Notebook: antibody Fv substitutions against a cupin 2 conserved barrel domain-containing protein

Target, a cupin 2 conserved barrel domain-containing protein from Alphaproteobacteria (residues written without a prefix): MTAPRDLPYTITGRDLVSQIQDLRVQILTLSDGECIPWHFHSTVYDIFVCLQGITRIKTRGPDAQYFLAAGEHCTVAPNTAHEVSCQDTQGCKFVLVQGIGAHDFNLAGNAIAADNL

Starting binder, an antibody Fv (H: marks heavy-chain residues, L: light-chain residues, each chain numbered sequentially): VH: DVQLQESGPSLVKPSQTLSLTCSVTGDSVKFKRWSWIRKFPGNRLEYMGYVHNVDYYDYNPSLKSRISITRDTSKNQYYLDLNSVTTEDTATYYCANNSLAYWGQGTLVTVSA VL: DIVLTQSPATLSVTPGNSVSLSCRASQSILSILHWYQQKSHESPRLLIKYASRSLSGIPSRFRGRGRGTRFRLSINSVETEDFGMYFCQQSLDDPYTFGGGTKLEIK

In silico complex, binder last:
């Protein structure tokens, strides 16, 4: 990987708030129809805190859905595939906190394609 | 200001493939989800599916063996292909954005021998 | 598939009166329900997202409420431009599904 952000998707905004040893905090902005596709992290937890709009997070193993409004939060454990999306013309904005571990990005396919993984 | 417009044939024979185009202005078809919906005679709406750059499997299961939704980012268009049509596929077909806030004007496709 | 059942199928009202349209889901959909208006020869128009969030430009006489399996769209003081079809739609679970519609017509 020749760049830190060679990702297979595009979102409206990604602001690095802080990166120190074993902690990364970003603010992400998704427009209507944008998505961070199904993926998992090998070691880090993802902590999502919604700032604006509704942030949808789906997980597999365990299967769950979260619709986070402003101030709401959820945590996704390592090796848990998840997808992040927004279905609102105003978009959504959230904080992503990632802690101890490698900040990798491993594609896992979508919910319908789960039968094909 | 997002605008969508459907185009394609208004008449298709049974067993053929129905192919429609959605032309999008004011937004990009790349890296976003874009939808197809149809409205049958009798006012029944059916969500058909969407296209996304890394995720092309989210079709309505009732259509999964017959449907393909694709895109051409250079033309800013996305497409519906529905194979092996019958008279039961007669409907008004709409393209729409992900939240279904912006719709095309709709195009009536009649399947008739 | 999550089935959405709208009632009544037809609702006749004199302009100026208020009405309430019902949408019932076959299982809980939290608040992930949206309302559309469709007039003759027009495309559907999104009115309400997430049960109660009005889109910009939607008249305040339209109000949505509900959670779980039971949802309502209220129209206070119906105006002549309000006549047409109304649909509910859920986006909690794939495939997304629509209700069968309520026709709002002049009495």

Structures and binding changes here are computed, not measured: each outcome reflects how a structure prediction model scores that variant's interface.

1. H:D55→R, in CDR-H2. The binder bearing H:D55→R is predicted to engage the target less tightly than the working design does. D55 sits at the edge of the interface, with only marginal contact to target N110. R55 reaches target A113 instead and rests against it. A likely reason is that alanine, small and nonpolar, offers nothing to pair with arginine's charge. The working design stays as it was.

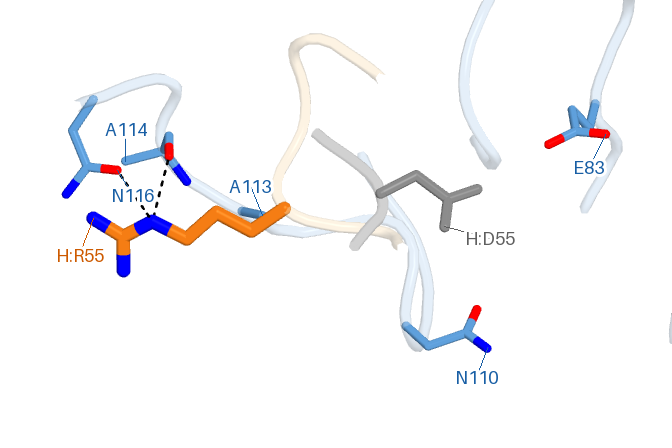
Close-up of H:D55→R, old side chain gray, new one orange and target residues blue, with E83, N110, A113, A114 and N116 drawn. Only one of the repeated predictions is pictured each time, with dashes for its possible hydrogen bonds; the text follows the consensus of the predictions, so the two can differ.

2. H:Y59→S, also in CDR-H2. The target bound by the H:Y59→S variant is expected to associate far less readily than with the working design. Neither Y59 nor S59 has a steady contact with the target. The one recorded change is distant: the backbone of L:L92 loses its hydrogen bond to target R56. That hardly accounts for so large a drop. Perhaps the bulky aromatic ring supports the binder's own loop, but the contacts do not show it. The substitution is dropped.

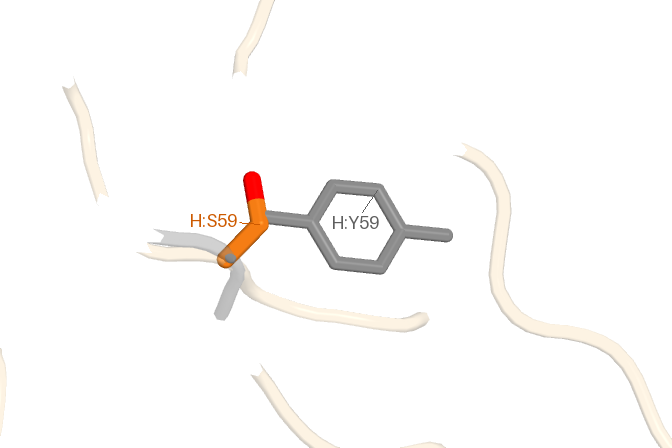
Close-up of H:Y59→S, with no target residue close enough to be drawn.

3. H:N98→L, in CDR-H3. Quick pass on H:N98→L: it is predicted to hurt binding badly. N98 lies against target D32 and G33, and its side chain hydrogen-bonds to D32 and to the backbone of C86. For L98 the model gives no placement reliable enough to read new contacts from. The probable cause is polarity, since leucine's side chain cannot form hydrogen bonds and this spot uses several. N98 remains.

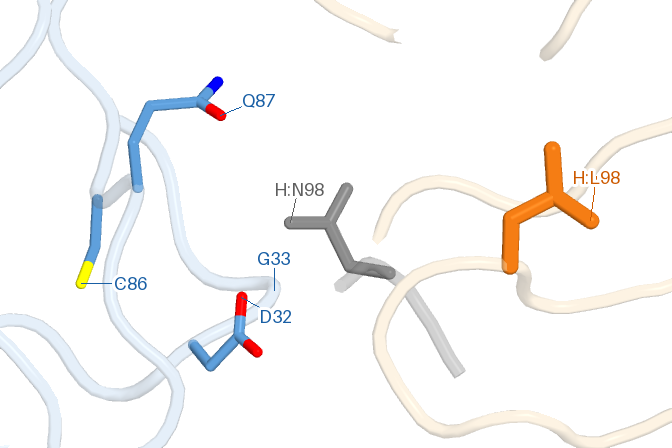
Close-up of H:N98→L, with target residues D32, G33, C86 and Q87 drawn.

4. H:Y57→K, in CDR-H2. Swapped into the working design, the H:Y57→K change is not expected to alter binding to the target noticeably. Y57 makes only fringe contact with target N110 and A113, and K57 makes no steady contact at all. With so little resting on this side chain, there is probably little to lose. The mutant is not carried forward.

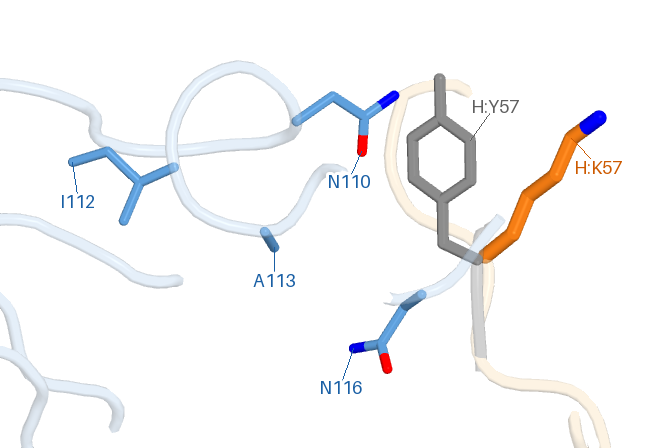
Close-up of H:Y57→K, with target residues N110, I112, A113 and N116 drawn.

5. H:R33→A/H:D55→F/H:D58→Q, one substitution in CDR-H1 and two in CDR-H2. Against the working design, this triple mutant loses heavily on predicted affinity. R33 pairs backbone to backbone with target G33, lies against C35 and forms a salt bridge with E83. D55 grazes N110, and D58 has no steady contact. None of the three new residues is placed with confidence. Alanine has no charge to offer E83, which may matter most, but the three changes came together and cannot be separated. The working design is unchanged.

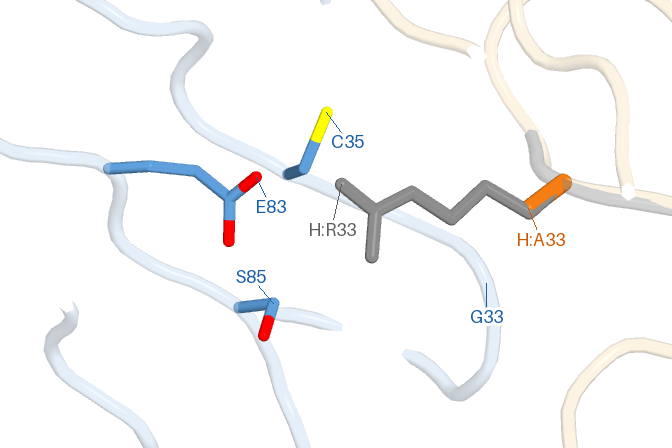
Close-up of H:R33→A from the triple mutant, with target residues G33, C35, E83 and S85 drawn.

6. H:R33→K, in CDR-H1. The binder bearing H:R33→K is predicted to engage the target more tightly than the working design does. K33 keeps everything R33 had: the backbone pairing with target G33, the contact with C35 and the salt bridge with E83. Nearby, H:Y56 now also rests against E83. Lysine preserves the positive charge that E83 appears to favor, though this explains why the swap is tolerated better than why it helps. H:R33→K is carried forward into the working design.

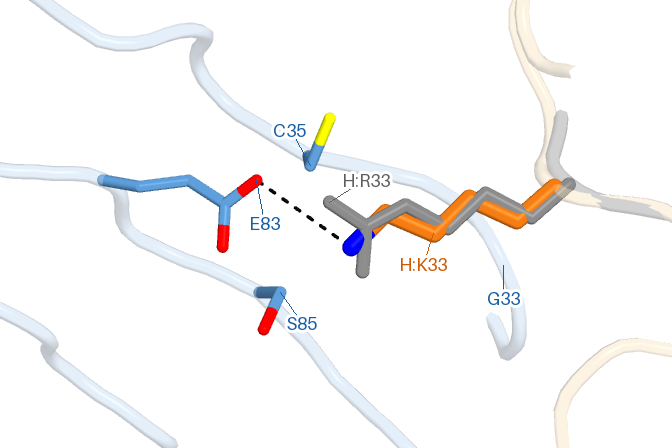
Close-up of H:R33→K, with target residues G33, C35, E83 and S85 drawn.

7. H:K32→I, next door in CDR-H1. The target bound by the H:K32→I variant is expected to associate far less readily than with the working design. K32 lies against target G33 and E34. I32 has no placement the model is sure of, so its contacts cannot be read. One plausible reason is that isoleucine removes a positive charge from beside the acidic E34. K32 stays.

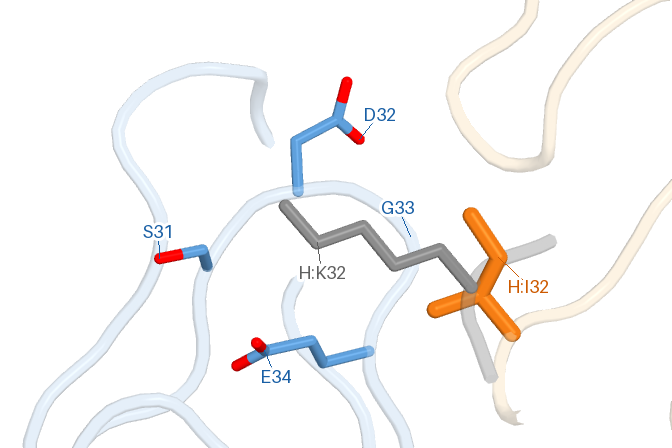
Close-up of H:K32→I, with target residues S31, D32, G33 and E34 drawn.

8. L:S31→R/L:L92→Y/L:D93→N, one substitution in CDR-L1 and two in CDR-L3. Quick pass on this triple mutant: it is predicted to help binding. S31 has no steady contact, while R31 comes marginally near target I54 and A69. L92 lies against F67, and its backbone hydrogen-bonds to Q65. Y92 keeps both and adds contact with the Q65 side, plus a backbone hydrogen bond to R56. D93 is idle, whereas N93 hydrogen-bonds to Q65. An aromatic ring against F67 and a neutral amide near Q65 both look suitable, but nothing here separates their shares. All three substitutions join the working design.

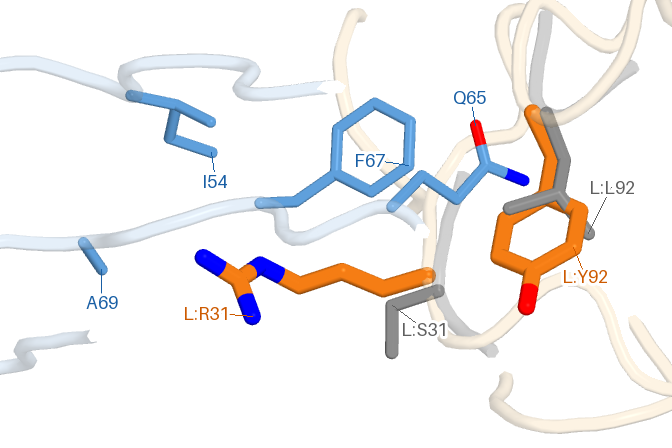
Close-up of L:L92→Y and L:S31→R, with target residues I54, Q65, F67 and A69 drawn.

9. H:F31→V/H:K33→T/H:N53→I, two substitutions in CDR-H1 and one in CDR-H2. Swapped into the working design, these changes are predicted to impair binding to the target severely. F31 covers target P8, Y9 and T10, while V31 keeps only T10. T33 retains the backbone pairing with G33 but loses C35 and the salt bridge with E83. N53 merely brushes P8, and I53 settles against C35. Elsewhere H:V54 gains P37, L:Y50 gains a hydrogen bond to the backbone of Q87, and H:Y56 loses C35. A smaller residue at 31 and an uncharged one at 33 probably both cost something, in unknown proportion. None is kept.

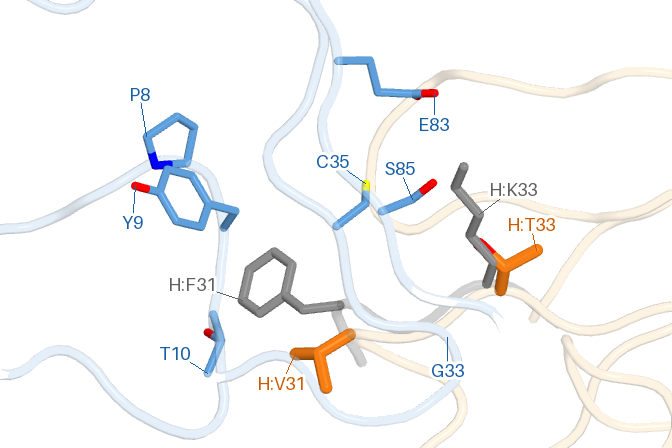
Close-up of H:F31→V and H:K33→T, with target residues P8, Y9, T10, G33, C35, E83 and S85 drawn.

10. H:Y56→R, in CDR-H2. Against the working design, the H:Y56→R variant loses on predicted affinity. Y56 is a hub: it lies against target C35, P37, W38, E83 and N110, and its side chain hydrogen-bonds to E83 and to the backbone of W38. R56 has only marginal contact with N110 and A114. L:Y50 gains a hydrogen bond to the backbone of Q87, apparently too little to compensate. The likely loss is the aromatic ring's broad contact, which arginine does not replace. Y56 stays.

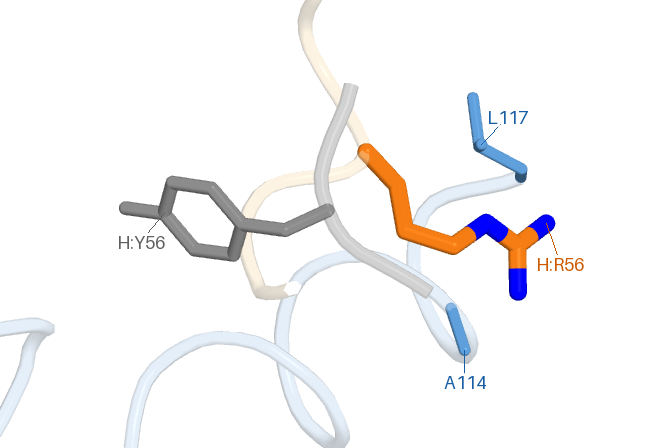
Close-up of H:Y56→R, the old binder laid onto the new pose, with target residues A114 and L117 drawn.

11. H:Y56→R/H:A101→G/L:Y92→R, in CDR-H2, CDR-H3 and CDR-L3. The binder bearing all three is predicted to engage the target far less tightly than the working design does. Y56's contacts vanish again, although R56 now forms a salt bridge with target D115. A101 and G101 alike only graze T89. R92 still lies against F67, but its backbone loses the hydrogen bonds to R56 and Q65, and L:N93 loses its own to Q65. H:V54 gains P37, L:Y50 gains the backbone of Q87, and H:D55 ends up near like-charged E83. H:Y56→R alone was already unfavorable. The positive charge of R92 near target R56 may add to the cost, but the combination cannot prove it. The working design stands.

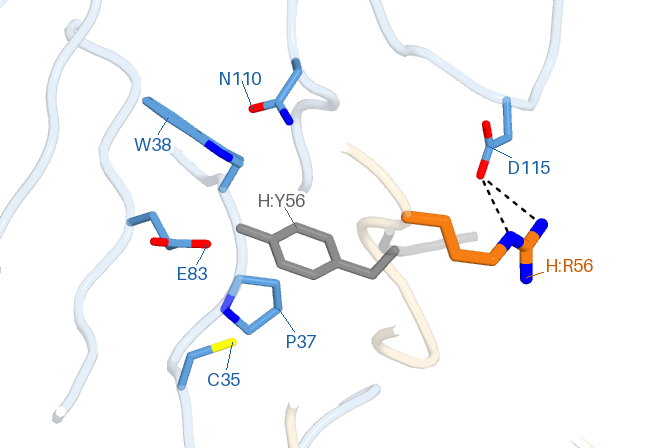
Close-up of H:Y56→R from the triple mutant, with target residues C35, P37, W38, E83, N110 and D115 drawn.

12. H:S99→D, in CDR-H3. The target bound by the H:S99→D variant is expected to associate far less readily than with the working design. S99 hydrogen-bonds to target D32 through both backbone and side chain, and rests against Q87. D99 instead sets a negative charge close to D32's own, and the whole pose shifts. H:K32 loses G33 and E34, and H:K33 loses its backbone pairing with G33. New contacts from H:Y56 to G109, H:N98 to the backbone of G33 and L:L30 to F67 do not appear to make up for this. Charge repulsion is the probable cause. S99 is retained.

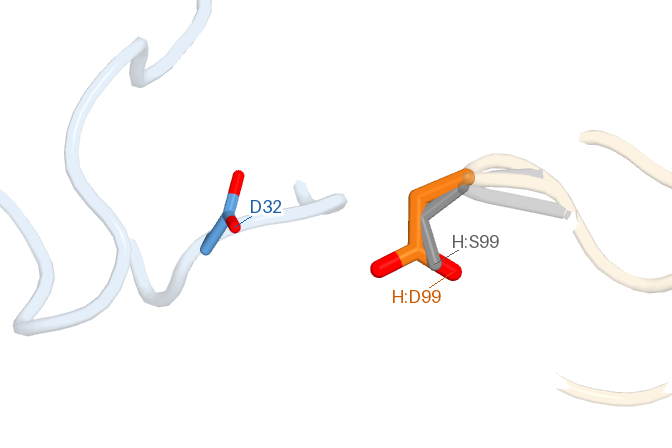
Close-up of H:S99→D, the old binder laid onto the new pose, with target residue D32 drawn.

13. H:K33→Y, in CDR-H1. Quick pass on H:K33→Y: it is predicted to hurt binding badly. Y33 keeps the backbone pairing with target G33 and the contact with C35, also touches G33, and hydrogen-bonds to E83 where K33 had a salt bridge. H:K32 gains a hydrogen bond to S31, and L:Y50 one to the backbone of Q87. In exchange, H:Y56 loses the backbone of W38, while H:S99 and L:S91 both lose Q87. Neutral tyrosine cannot balance E83's charge, which probably contributes. K33 remains.

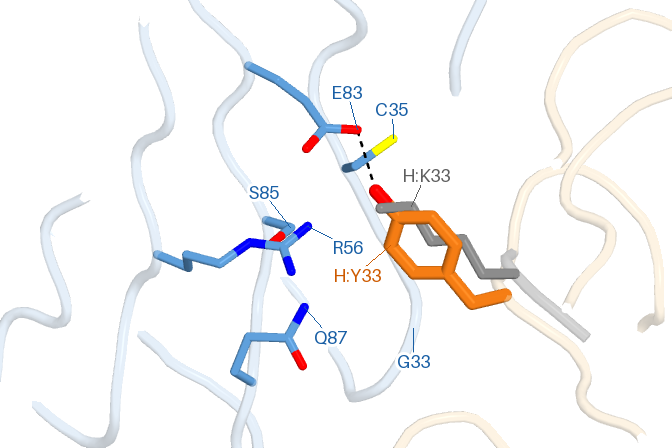
Close-up of H:K33→Y, with target residues G33, C35, R56, E83, S85 and Q87 drawn.

14. L:Y50→P, in CDR-L2. Swapped into the working design, the L:Y50→P change is not expected to alter binding to the target appreciably. Y50 lies against target I54, and P50 has no steady contact. L:A51 takes over at I54, while H:S99 and L:K49 both reach T89. Against that, H:N98 loses the backbone of C86, H:S99 loses Q87, and L:R53 loses a salt bridge with D88. The gains and losses may roughly cancel. The substitution is set aside.

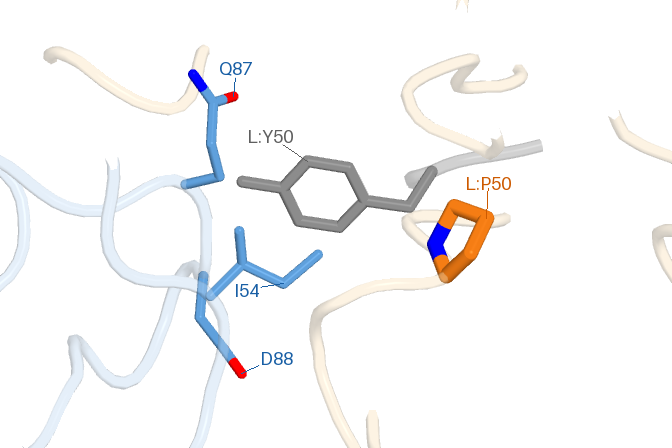
Close-up of L:Y50→P, with target residues I54, Q87 and D88 drawn.

15. H:S99→W, in CDR-H3. Against the working design, the H:S99→W variant loses heavily on predicted affinity. S99's two hydrogen bonds to target D32 and its contact with Q87 disappear, and W99 only skims D32 and G33. The pose shifts, costing H:K32 its contacts with G33 and E34 and H:K33 its backbone pairing with G33. H:N53 gains a hydrogen bond to the backbone of P8, H:N98 one to the backbone of G33, and L:L30 gains F67. Tryptophan is probably too large for a spot that serine fills. S99 stays.

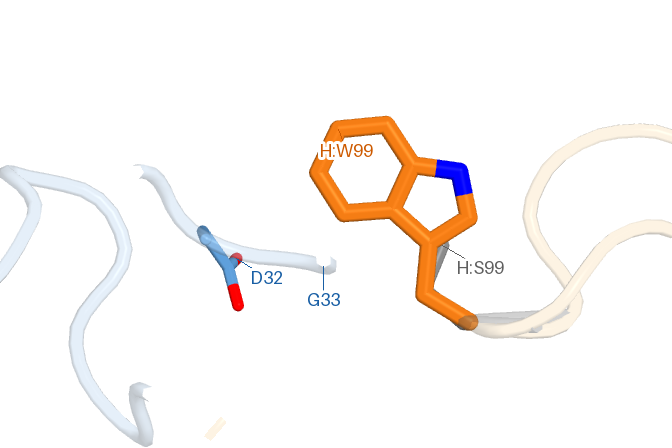
Close-up of H:S99→W, the old binder laid onto the new pose, with target residues D32 and G33 drawn.

16. L:Y96→K, in CDR-L3. The binder bearing L:Y96→K is predicted to engage the target about as tightly as the working design does. Y96 hydrogen-bonds to target Q87, whereas K96 only skims it. H:Y56 also loses its hydrogen bond to the backbone of W38. Meanwhile L:K49, a framework residue, forms a salt bridge with D88, which may offset those losses. The mutant is not carried forward.

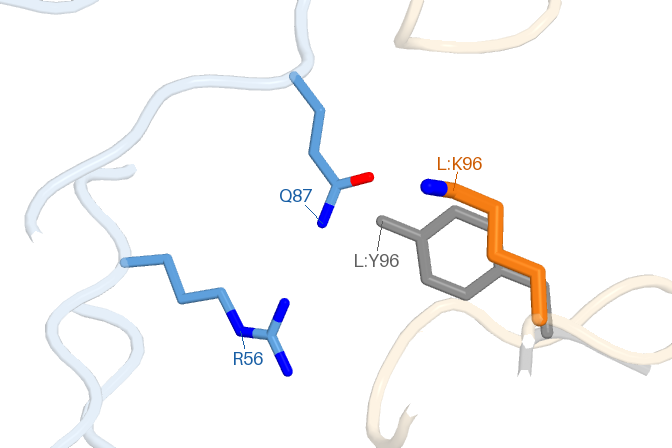
Close-up of L:Y96→K, with target residues R56 and Q87 drawn.

17. H:Y56→S/H:Y57→F/L:Y92→D, two substitutions in CDR-H2 and one in CDR-L3. The target bound by this triple mutant is expected to associate far less readily than with the working design. S56 retains only a marginal touch on target N110 from all of Y56's contacts. Y57's backbone hydrogen bond to N110 goes, leaving F57 grazing it. D92 keeps its backbone hydrogen bond to Q65 but loses R56 and F67. The pose shifts: L:S91 loses Q87 and L:N93 loses Q65, while L:Y50 gains the backbone of Q87. Serine is probably too small to stand in for Y56, though the three effects stay entangled. The working design holds.

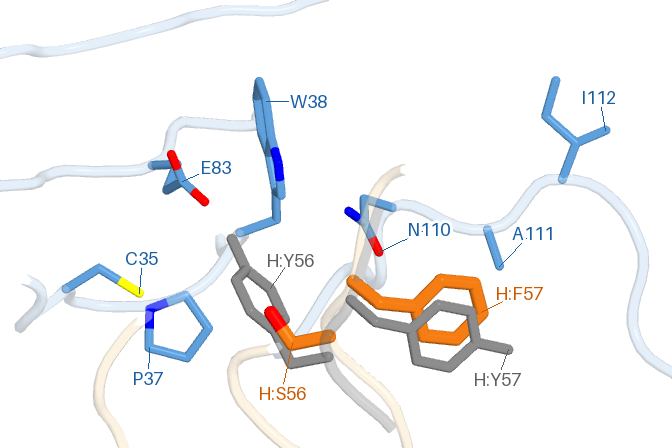
Close-up of H:Y56→S and H:Y57→F, with target residues C35, P37, W38, E83, N110, A111 and I112 drawn.

18. H:H52→Y, in CDR-H2. Quick pass on H:H52→Y: it is predicted to help binding. H52 lies against target Y9 and C35. Y52 keeps C35 but not Y9, and H:Y56 gives up its own contact with C35. On paper that is fewer contacts, so they do not explain the gain. Tyrosine's larger aromatic ring may simply suit the nonpolar side of C35 better. H:H52→Y is carried forward.

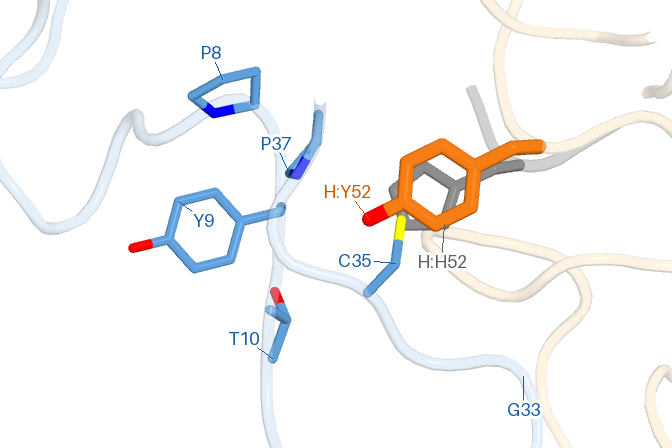
Close-up of H:H52→Y, with target residues P8, Y9, T10, G33, C35 and P37 drawn.

The best design overall is this last one, carrying H:R33→K, H:H52→Y, L:S31→R, L:L92→Y and L:D93→N, and it is predicted to bind far better than the starting binder: VH: DVQLQESGPSLVKPSQTLSLTCSVTGDSVKFKKWSWIRKFPGNRLEYMGYVYNVDYYDYNPSLKSRISITRDTSKNQYYLDLNSVTTEDTATYYCANNSLAYWGQGTLVTVSA VL: DIVLTQSPATLSVTPGNSVSLSCRASQSILRILHWYQQKSHESPRLLIKYASRSLSGIPSRFRGRGRGTRFRLSINSVETEDFGMYFCQQSYNDPYTFGGGTKLEIK

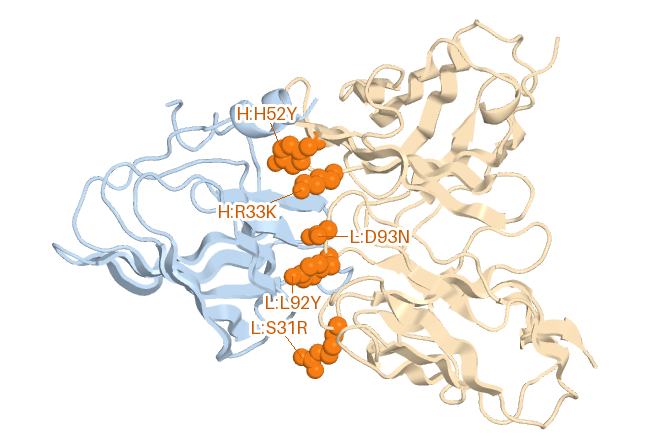
The whole final complex, target pale blue and binder pale orange, with the side chains that differ from the start as orange spheres.

What this target wants from a binder, as far as the predictions go, is a heavy chain that matches its charges and polar edges closely. At H:33 they favor a positive side chain facing E83, with lysine ahead of arginine. Tyrosine does far worse there, and alanine and threonine appear only in combinations that fail. At H:32 lysine beside E34 is favored over isoleucine. At H:98 asparagine, hydrogen-bonding to D32 and the backbone of C86, is favored over leucine. At H:99 a small polar serine is favored next to D32, with both a negative charge and a large ring best avoided.

H:56 favors tyrosine, which spans P37, W38, E83 and N110. Arginine is worse there, and serine fails in company with other changes. H:52 favors tyrosine over histidine. H:31 probably wants a large aromatic over P8, Y9 and T10, though valine was tried only alongside other substitutions. H:55 is a poor place for arginine, and H:59 should stay tyrosine rather than serine even without touching the target.

On the light chain, tyrosine at L:92 against F67 and asparagine at L:93 by Q65 arrive in a favorable set with arginine at L:31, so their separate worth is unproven. Arginine and aspartate at L:92 appear only in failing combinations. L:50 tolerates proline, L:96 tolerates lysine, and H:57 tolerated lysine in the starting design, which makes these the freer positions. The salt bridges from L:D94 to K58 and from L:R53 to D88 look sensible to keep, but neither residue was itself varied.